# A nanobody against a Rhodobacterales globin

The starting design is a 121-residue nanobody with no reliably predicted placement on its target, a globin domain-containing protein from Rhodobacterales. All structures and binding changes here are computed rather than measured, reflecting how a model judges each variant's interface.

Target sequence: MTDPIATIRRTWALAAAAPEDTARVFYSTLFRVNPESQALFRNDLDAQGDKLMETLGFIVDNLENEEALMVAARDLAIRHVAYGVKAEDYDSVGFALIATLETLLGSEFDAEARATWIEVYGTLSKAMIEAAYPA

Starting nanobody: QVQLVESGGGLVQAGGSLRLSCAASGRTDNIASMGWFRQAPGKEREFVAVVYWIFSLTDYAHSVKGRFTISRDNAKNTVYLQMNSLKPEDTAVYYCAVRDFSRTFTFKTYWGQGTQVTVSS

Co-folded model of the target and the binder:
């Protein structure tokens, strides 16, 4: 198992080289597995795709800067409560993200990369859910 | 500081079944995944199965798909490996592993001491 940050950045760079395709595959997958989520994206999907790619890029660029990353992640999670995002939607988003990387990257998204993305997303989503939905 | 307690190994005839368990204790709030690896004499340790804490996803080595099932007890930080249709080539020491994932995205893997599984022909 290599450096998880390097693994994330290597595979993200490949997806970010085709940002419109990445966003399109992501939303297509998300809406297939969670059709109710489509109501959350009633606005311009091109603009929301740009924001998605920008947000993921910021997360990837700041993986070693816990303070900046967690402040931004918590703020993002709290704002999404007002849009109607629920805690369980984070599972659908995570699944769609992993499936998108598998679809676009093929053999470049090997078992190590897949495991690393799942574990990184799981850690971030737990923190976001805890911030947005305190018990 | 995660401690792992493994159990369930033993001797079994080919075609038989065993169930391994691994309970994690200590600092368990940062667990990212738990799983099983195995090592046969003279071979490298190899991946067997994993369950991820989020998504309820599981992955398996190709050689065990359809025969082994990993599961998690949500209440106990415990994972199980149900091993069915055992073959002599499944003979190995089976190690429980926990991936702890700090918020600085530094992975740390904790290992159990291993439990012997022996499948006789």
């Amino acid at each position: 198992m290599t450096d998880p940050i390097a693994t994330i950045r290597r595979t993200w760079a490949l997806a970010a080289a085709a940002p419109e395709d990445t966003a399109r595959v992501f939303y297509s997958t998300l809406f297939r597995v969670n059709p109710e989520s489509q109501a959350l994206f009633r606005n311009d999907l091109d603009a929301q795709g740009d924001k998605l790619m920008e947000t993921l890029g910021f997360i990837v660029d700041n993986l070693e800067n816990e303070e900046a990353l967690m402040v931004a992640a918590r703020d993002l999670a709290i704002r999404h409560v007002a849009y109607g995002v629920k805690a369980e939607d984070y599972d659908s988003v995570g699944f769609a993200l992993i499936a998108t990387l598998e679809t676009l990257l093929g053999s470049e998204f090997d078992a190590e990369a897949r495991a690393t993305w799942i574990e990184v997303y799981g850690t971030l989503s737990k923190a976001m859910i805890e911030a947005a939905y305190p018990a | 500081q995660v401690q792992l307690v493994e159990s369930g190994g033993g001797l079994v005839q080919a075609g038989g079944s065993l169930r391994l368990s691994c309970a994690a204790s200590g600092r368990t709030d940062n667990i990212a995944s738990m799983g099983w690896f195995r090592q046969a004499p003279g071979k490298e340790r190899e991946f067997v199965a994993v369950v991820y804490w989020i998504f309820s996803l599981t992955d398996y080595a190709h050689s065990v798909k359809g025969r082994f099932t990993i599961s998690r007890d949500n209440a106990k930080n415990t994972v199980y490996l149900q091993m069915n249709s055992l073959k002599p080539e499944d003979t190995a020491v089976y190690y429980c592993a926990v991936r702890d994932f700090s918020r600085t995205f530094t992975f740390k893997t904790y290992w159990g001491q291993g439990t012997q599984v022996t499948v006789s022909s």

Residues are numbered sequentially along each chain, without an antibody numbering scheme. Each trial alters the parent sequence, the best design so far, within its binding loops, CDR1 to CDR3.

## Trial 1: Y52D and L57Y

For the Y52D and L57Y variant, predicted affinity declines. CDR2 trades an aromatic ring for a carboxylate at one position and gains a ring at another. Neither parent nor variant docks convincingly, so contacts cannot apportion the loss, and both substitutions are dropped.

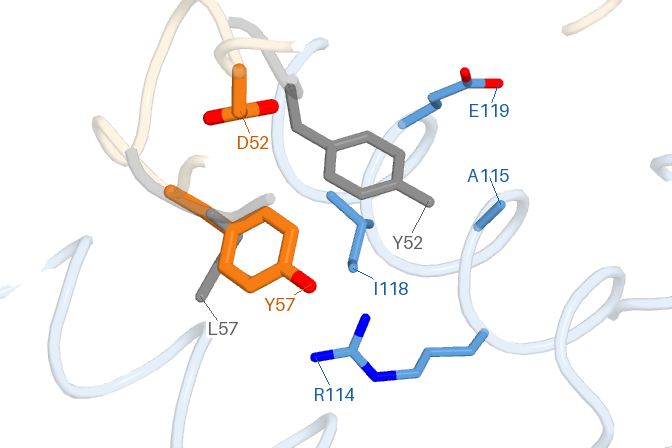
Y52D and L57Y are shown with target R114, A115, I118 and E119, old side chains in gray, new in orange and target residues in blue. Each close-up shows one of several predicted models, with close polar atoms joined by dashes; only those that persist from model to model count as bonds in the text.

## Trial 2: R99I

If R99I is applied, binding is predicted to go down. A flexible cation in CDR3 becomes a branched hydrocarbon. The charge may matter, although no dependable pose supports that inference, and R99 stays.

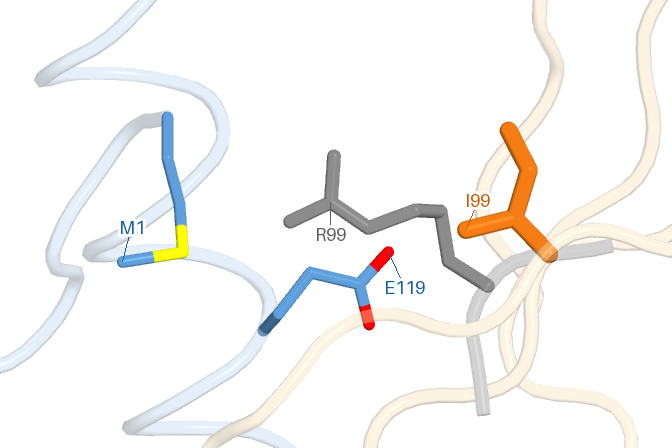
R99I is shown with target M1 and E119.

## Trial 3: D59E and F101W

Together, D59E and F101W seem to hurt predicted binding. One lengthens an acid in CDR2, and the other enlarges an aromatic side chain in CDR3. Placement remains uncertain, leaving the loss unexplained, and the pair is discarded.

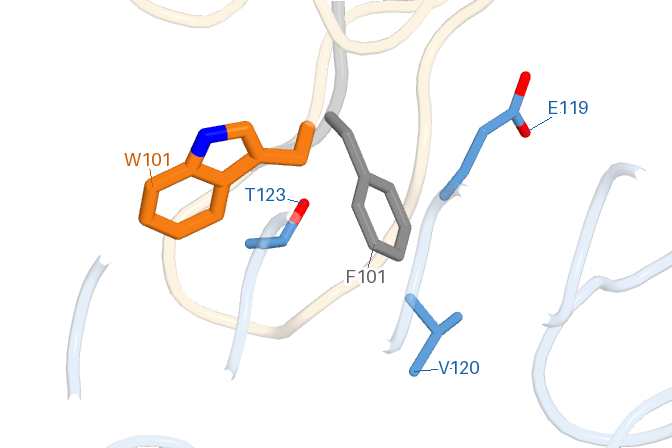
F101W is shown with target E119, V120 and T123.

## Trial 4: D59E and F107I

With D59E and F107I, computed affinity is roughly maintained. A defined pose does emerge: binder E59 forms a salt bridge with target R114, and I107 in CDR3 rests against target P4. These plausible pairings bring no clear advantage, so the parent sequence stands.

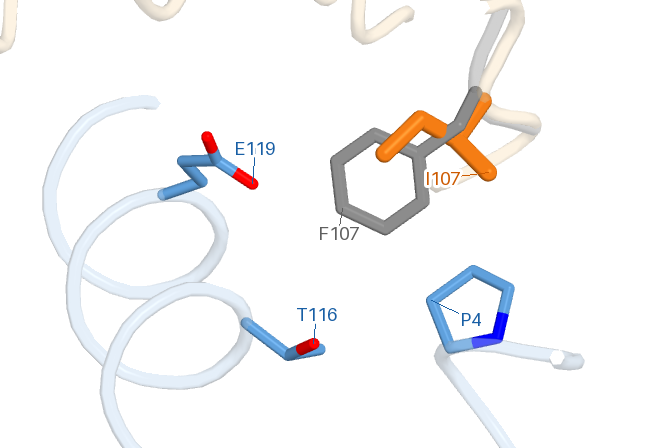
F107I is shown with target P4, T116 and E119.

## Trial 5: R103N

Set against the parent sequence, R103N is practically indistinguishable in predicted binding. CDR3 exchanges a positive charge for a neutral amide, with no trustworthy contacts to compare. The substitution is not kept.

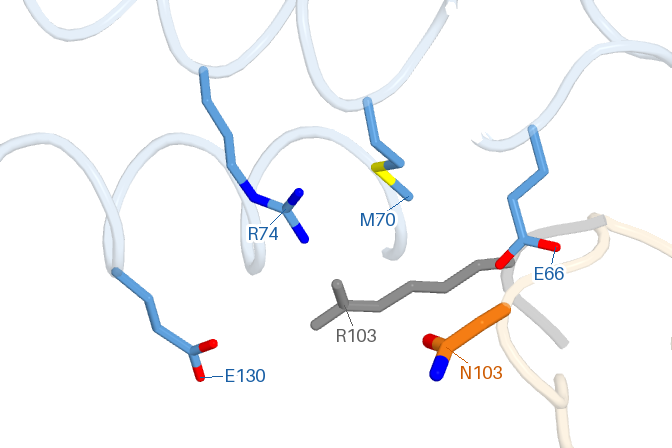
R103N is shown with target E66, M70, R74 and E130.

## Trial 6: S33E and F101L

Under S33E and F101L, modelled affinity hardly moves. The variant takes a definite position, with binder L101 against target E119 and V120. E33 in CDR1 also meets target E119, bringing two negative charges together. Repulsion may offset useful packing, but the effects are not separated, and neither substitution is retained.

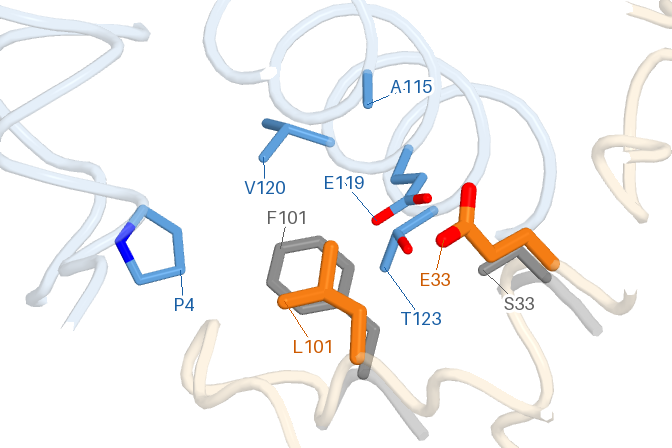
F101L and S33E are shown with target P4, A115, E119, V120 and T123.

## Trial 7: Y52M and T104S

For the Y52M and T104S variant, expected affinity declines. Methionine keeps hydrophobic character at binder position 52 but lacks the ring and hydroxyl, while serine removes a methyl group from CDR3. No reliable pose explains the result, and the parent is unchanged.

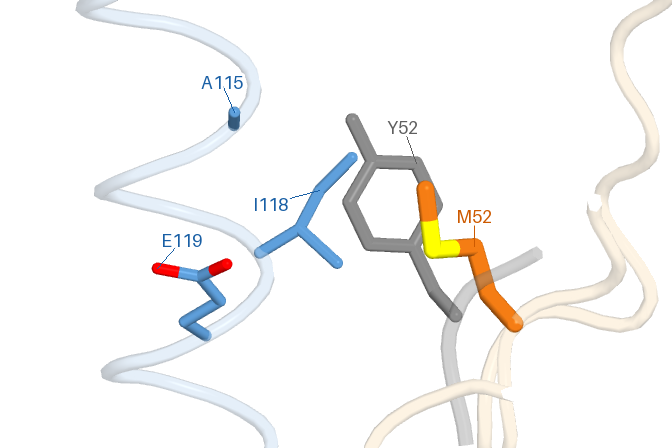
Y52M is shown with target A115, I118 and E119.

## Trial 8: R99E

If R99E is applied, modelled binding goes down. The complex is again poorly defined. Since both a neutral and an acidic replacement fare worse, arginine's positive charge or reach probably contributes, and it remains in the binder.

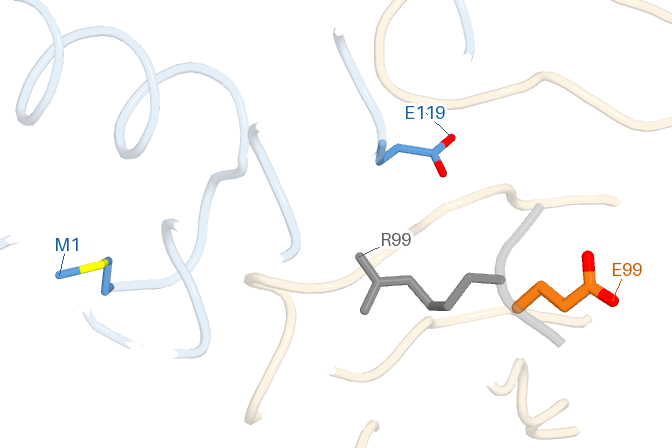
R99E is shown with target M1 and E119.

## Trial 9: S33T and Y52E

The pair S33T and Y52E appears to hurt computed binding. It yields no credible placement and is set aside. Three variants lacking binder Y52 have now lost ground, which suggests that tyrosine is useful, though each carries a second substitution.

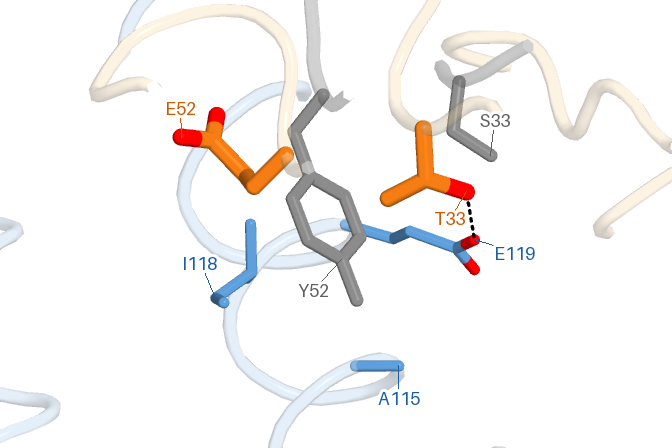
Y52E and S33T are shown with target A115, I118 and E119.

## Trial 10: D100S

With D100S, predicted affinity improves. The nanobody now adopts a defined pose, yet S100 in CDR3 makes no persistent contact with the target, so direct interactions do not explain the gain. Removing a negative charge may ease the approach to an acidic surface or change the loop's preferred shape. D100S enters the parent sequence.

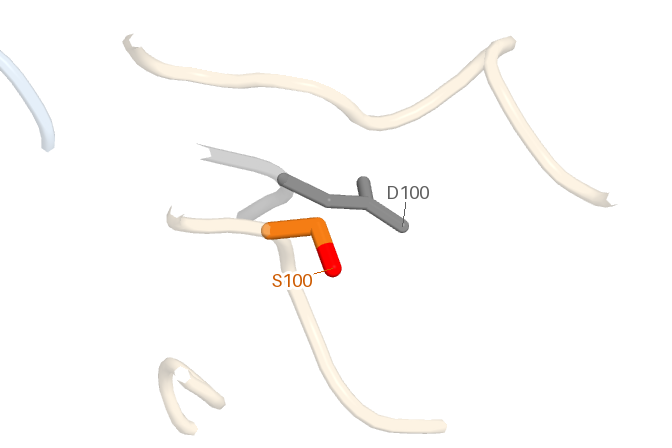
D100S is shown with no target residue near enough to draw.

## Trial 11: F55L

Compared with the new parent, F55L is far superior in predicted binding. Phenylalanine at this CDR2 position lies against target D91, I118, Y121 and G122. Leucine keeps D91 and I118 and reaches G94. Elsewhere, binder F101 gains target K126, while packing is lost between binder S33 and target E119 and between binder F107 and target P4.

Having no side chain, glycine leaves a shallow hollow on a helix. Leucine plausibly fits the surface around target G94 better than a broad, rigid ring does. F55L is carried forward.

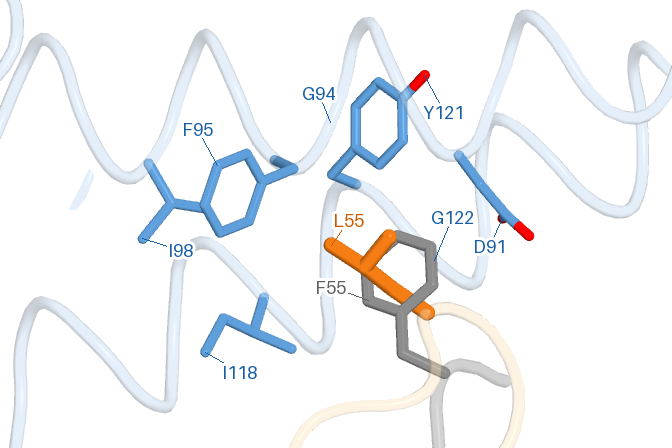
F55L is shown with target D91, G94, F95, I98, I118, Y121 and G122.

## Trial 12: T104G

Under T104G, computed affinity stays about level. Binder T104 both packs against target E66 and makes a backbone hydrogen bond to it, and glycine preserves only the bond. Neighbouring binder F105 picks up target E66 but loses L124, and target K126 exchanges packing with binder F101 for a backbone hydrogen bond with binder D29. These changes may roughly cancel, and the parent keeps threonine.

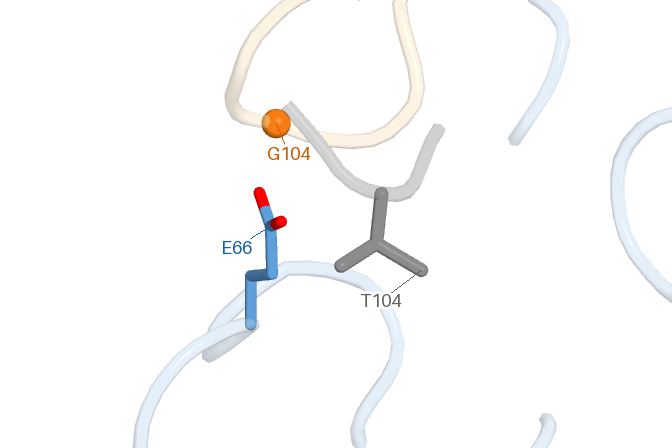
T104G is shown with target E66, the old binder laid onto the new pose.

## Trial 13: A32N

For the A32N variant, predicted affinity declines sharply. Alanine in CDR1 sits against target E119, whereas the larger asparagine only grazes E119 and T123. Binder I54 and F101 both lose target K126, F101 gains target V120, and binder F107 shifts from V120 to P4.

The likely reading is that this close approach leaves little room for a polar amide, so the loops settle less favorably. A32 is retained.

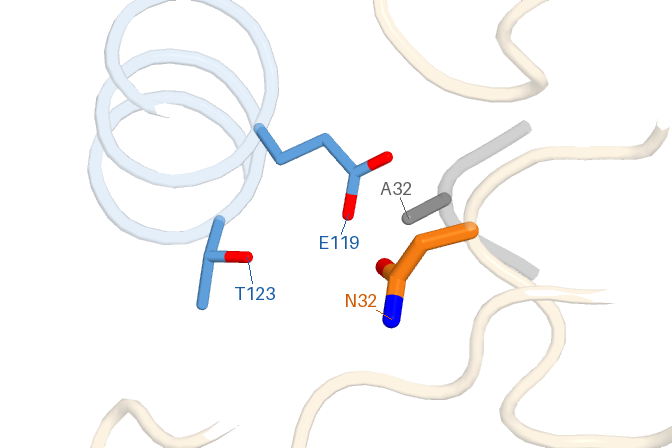
A32N is shown with target E119 and T123.

## Trial 14: I54A and F101M

If I54A and F101M are applied, binding is expected to go up. In CDR2, I54 presses on target G122 and K126, while alanine merely brushes I118 and G122. In CDR3, F101 contacts target T123 and K126, while methionine spans P4, E119, V120 and T123.

Binder D29 also gains a backbone hydrogen bond to target K126, binder R99 gains a salt bridge with target E112, and binder F107 moves from target V120 to P4. Flexible methionine may follow the helical surface better, and alanine may allow the loops to settle. Neither substitution is tested alone, so the gain belongs to the pair, and both join the parent sequence.

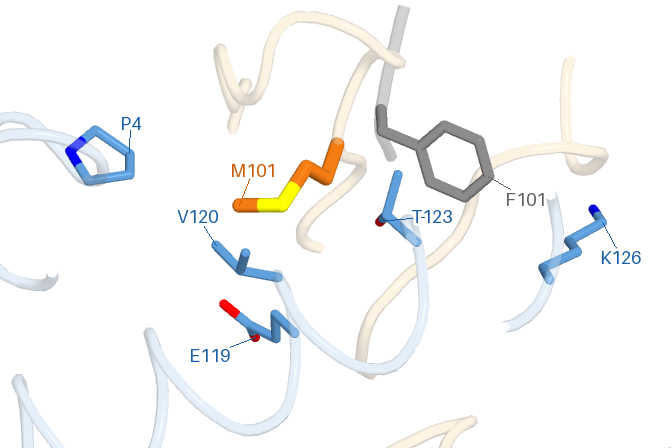
F101M is shown with target P4, E119, V120, T123 and K126.

## Trial 15: T104G

On the updated parent, T104G seems not to matter for predicted binding. Threonine now only skims target I5 and E66. Glycine makes a backbone hydrogen bond to E66, while binder M101 loses target P4. A similar result in two backgrounds suggests that this side chain contributes little, and the substitution is not adopted.

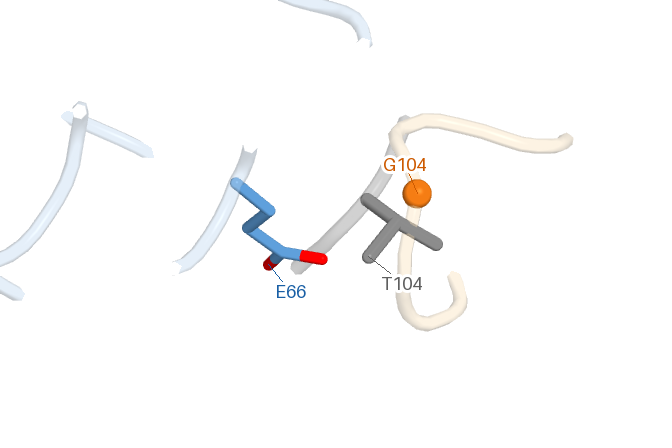
T104G is shown with target E66.

## Trial 16: L55R

With L55R, modelled affinity worsens greatly. In this parent, binder L55 nestles against target D91, G94 and Y121. Arginine keeps only D91, adding a salt bridge to it. Binder A54 settles onto target G122, but binder L57 loses target F95.

The ion pair apparently cannot repay the lost packing and the cost of drawing charges out of water. Together with phenylalanine's poorer showing, this points to a site suited to a moderately sized aliphatic group. L55 stays.

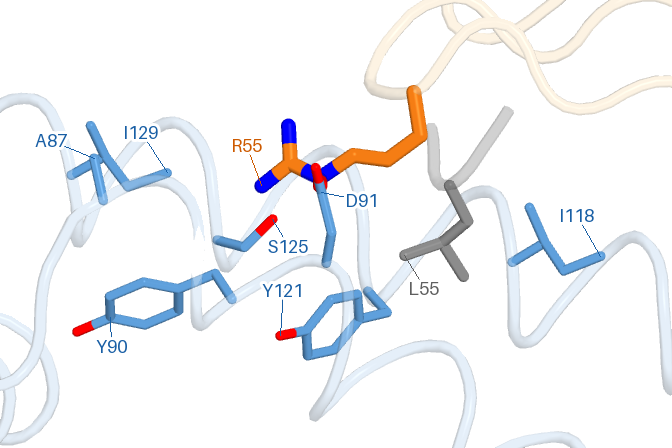
L55R is shown with target A87, Y90, D91, I118, Y121, S125 and I129.

## The resulting design

The best design carries I54A, F55L, D100S and F101M. Its predicted binding is far better than that of the starting nanobody, and its interface is modelled with confidence.

Final sequence: QVQLVESGGGLVQAGGSLRLSCAASGRTDNIASMGWFRQAPGKEREFVAVVYWALSLTDYAHSVKGRFTISRDNAKNTVYLQMNSLKPEDTAVYYCAVRSMSRTFTFKTYWGQGTQVTVSS

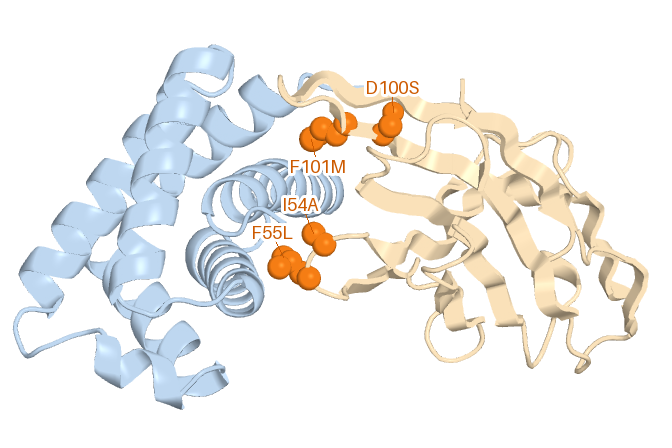
The whole final complex is shown with the target in pale blue, the binder in pale orange and the side chains that differ from the start as orange spheres.

## What this target wants from a binder

The predictions favor nonpolar packing on either side of the target helix that runs through E119. In CDR2, binder L55 covers target D91, G94 and Y121, L57 meets target F95 and I118, and Y52 lies on target A115, I118 and E119. Leucine at 55 is the clearest preference, far ahead of phenylalanine or arginine. The case for tyrosine at 52 rests on paired substitutions.

In CDR3, flexible M101 bridges target P4, E119, V120 and T123, and is favored in combination with a small A54 in CDR2. Binder F105 fills a largely hydrophobic patch of target I5, L63, L69, V120, T123 and L124, though no trial tests it, and binder F107 rests on target P4.

Around target E119, the predictions favor small or positively charged partners: binder A32 packs against it, S33 hydrogen-bonds to it, and R99 forms salt bridges with both it and target E112. Binder D59 pairs with target R114, and binder D29 makes a backbone hydrogen bond to target K126. Neutral serine is preferred over aspartate at binder position 100, while position 104 tolerates glycine.

The changes to avoid in the binder, on these predictions, are a larger polar residue at 32, a bulky ring or long cation at 55, and the loss of arginine at 99.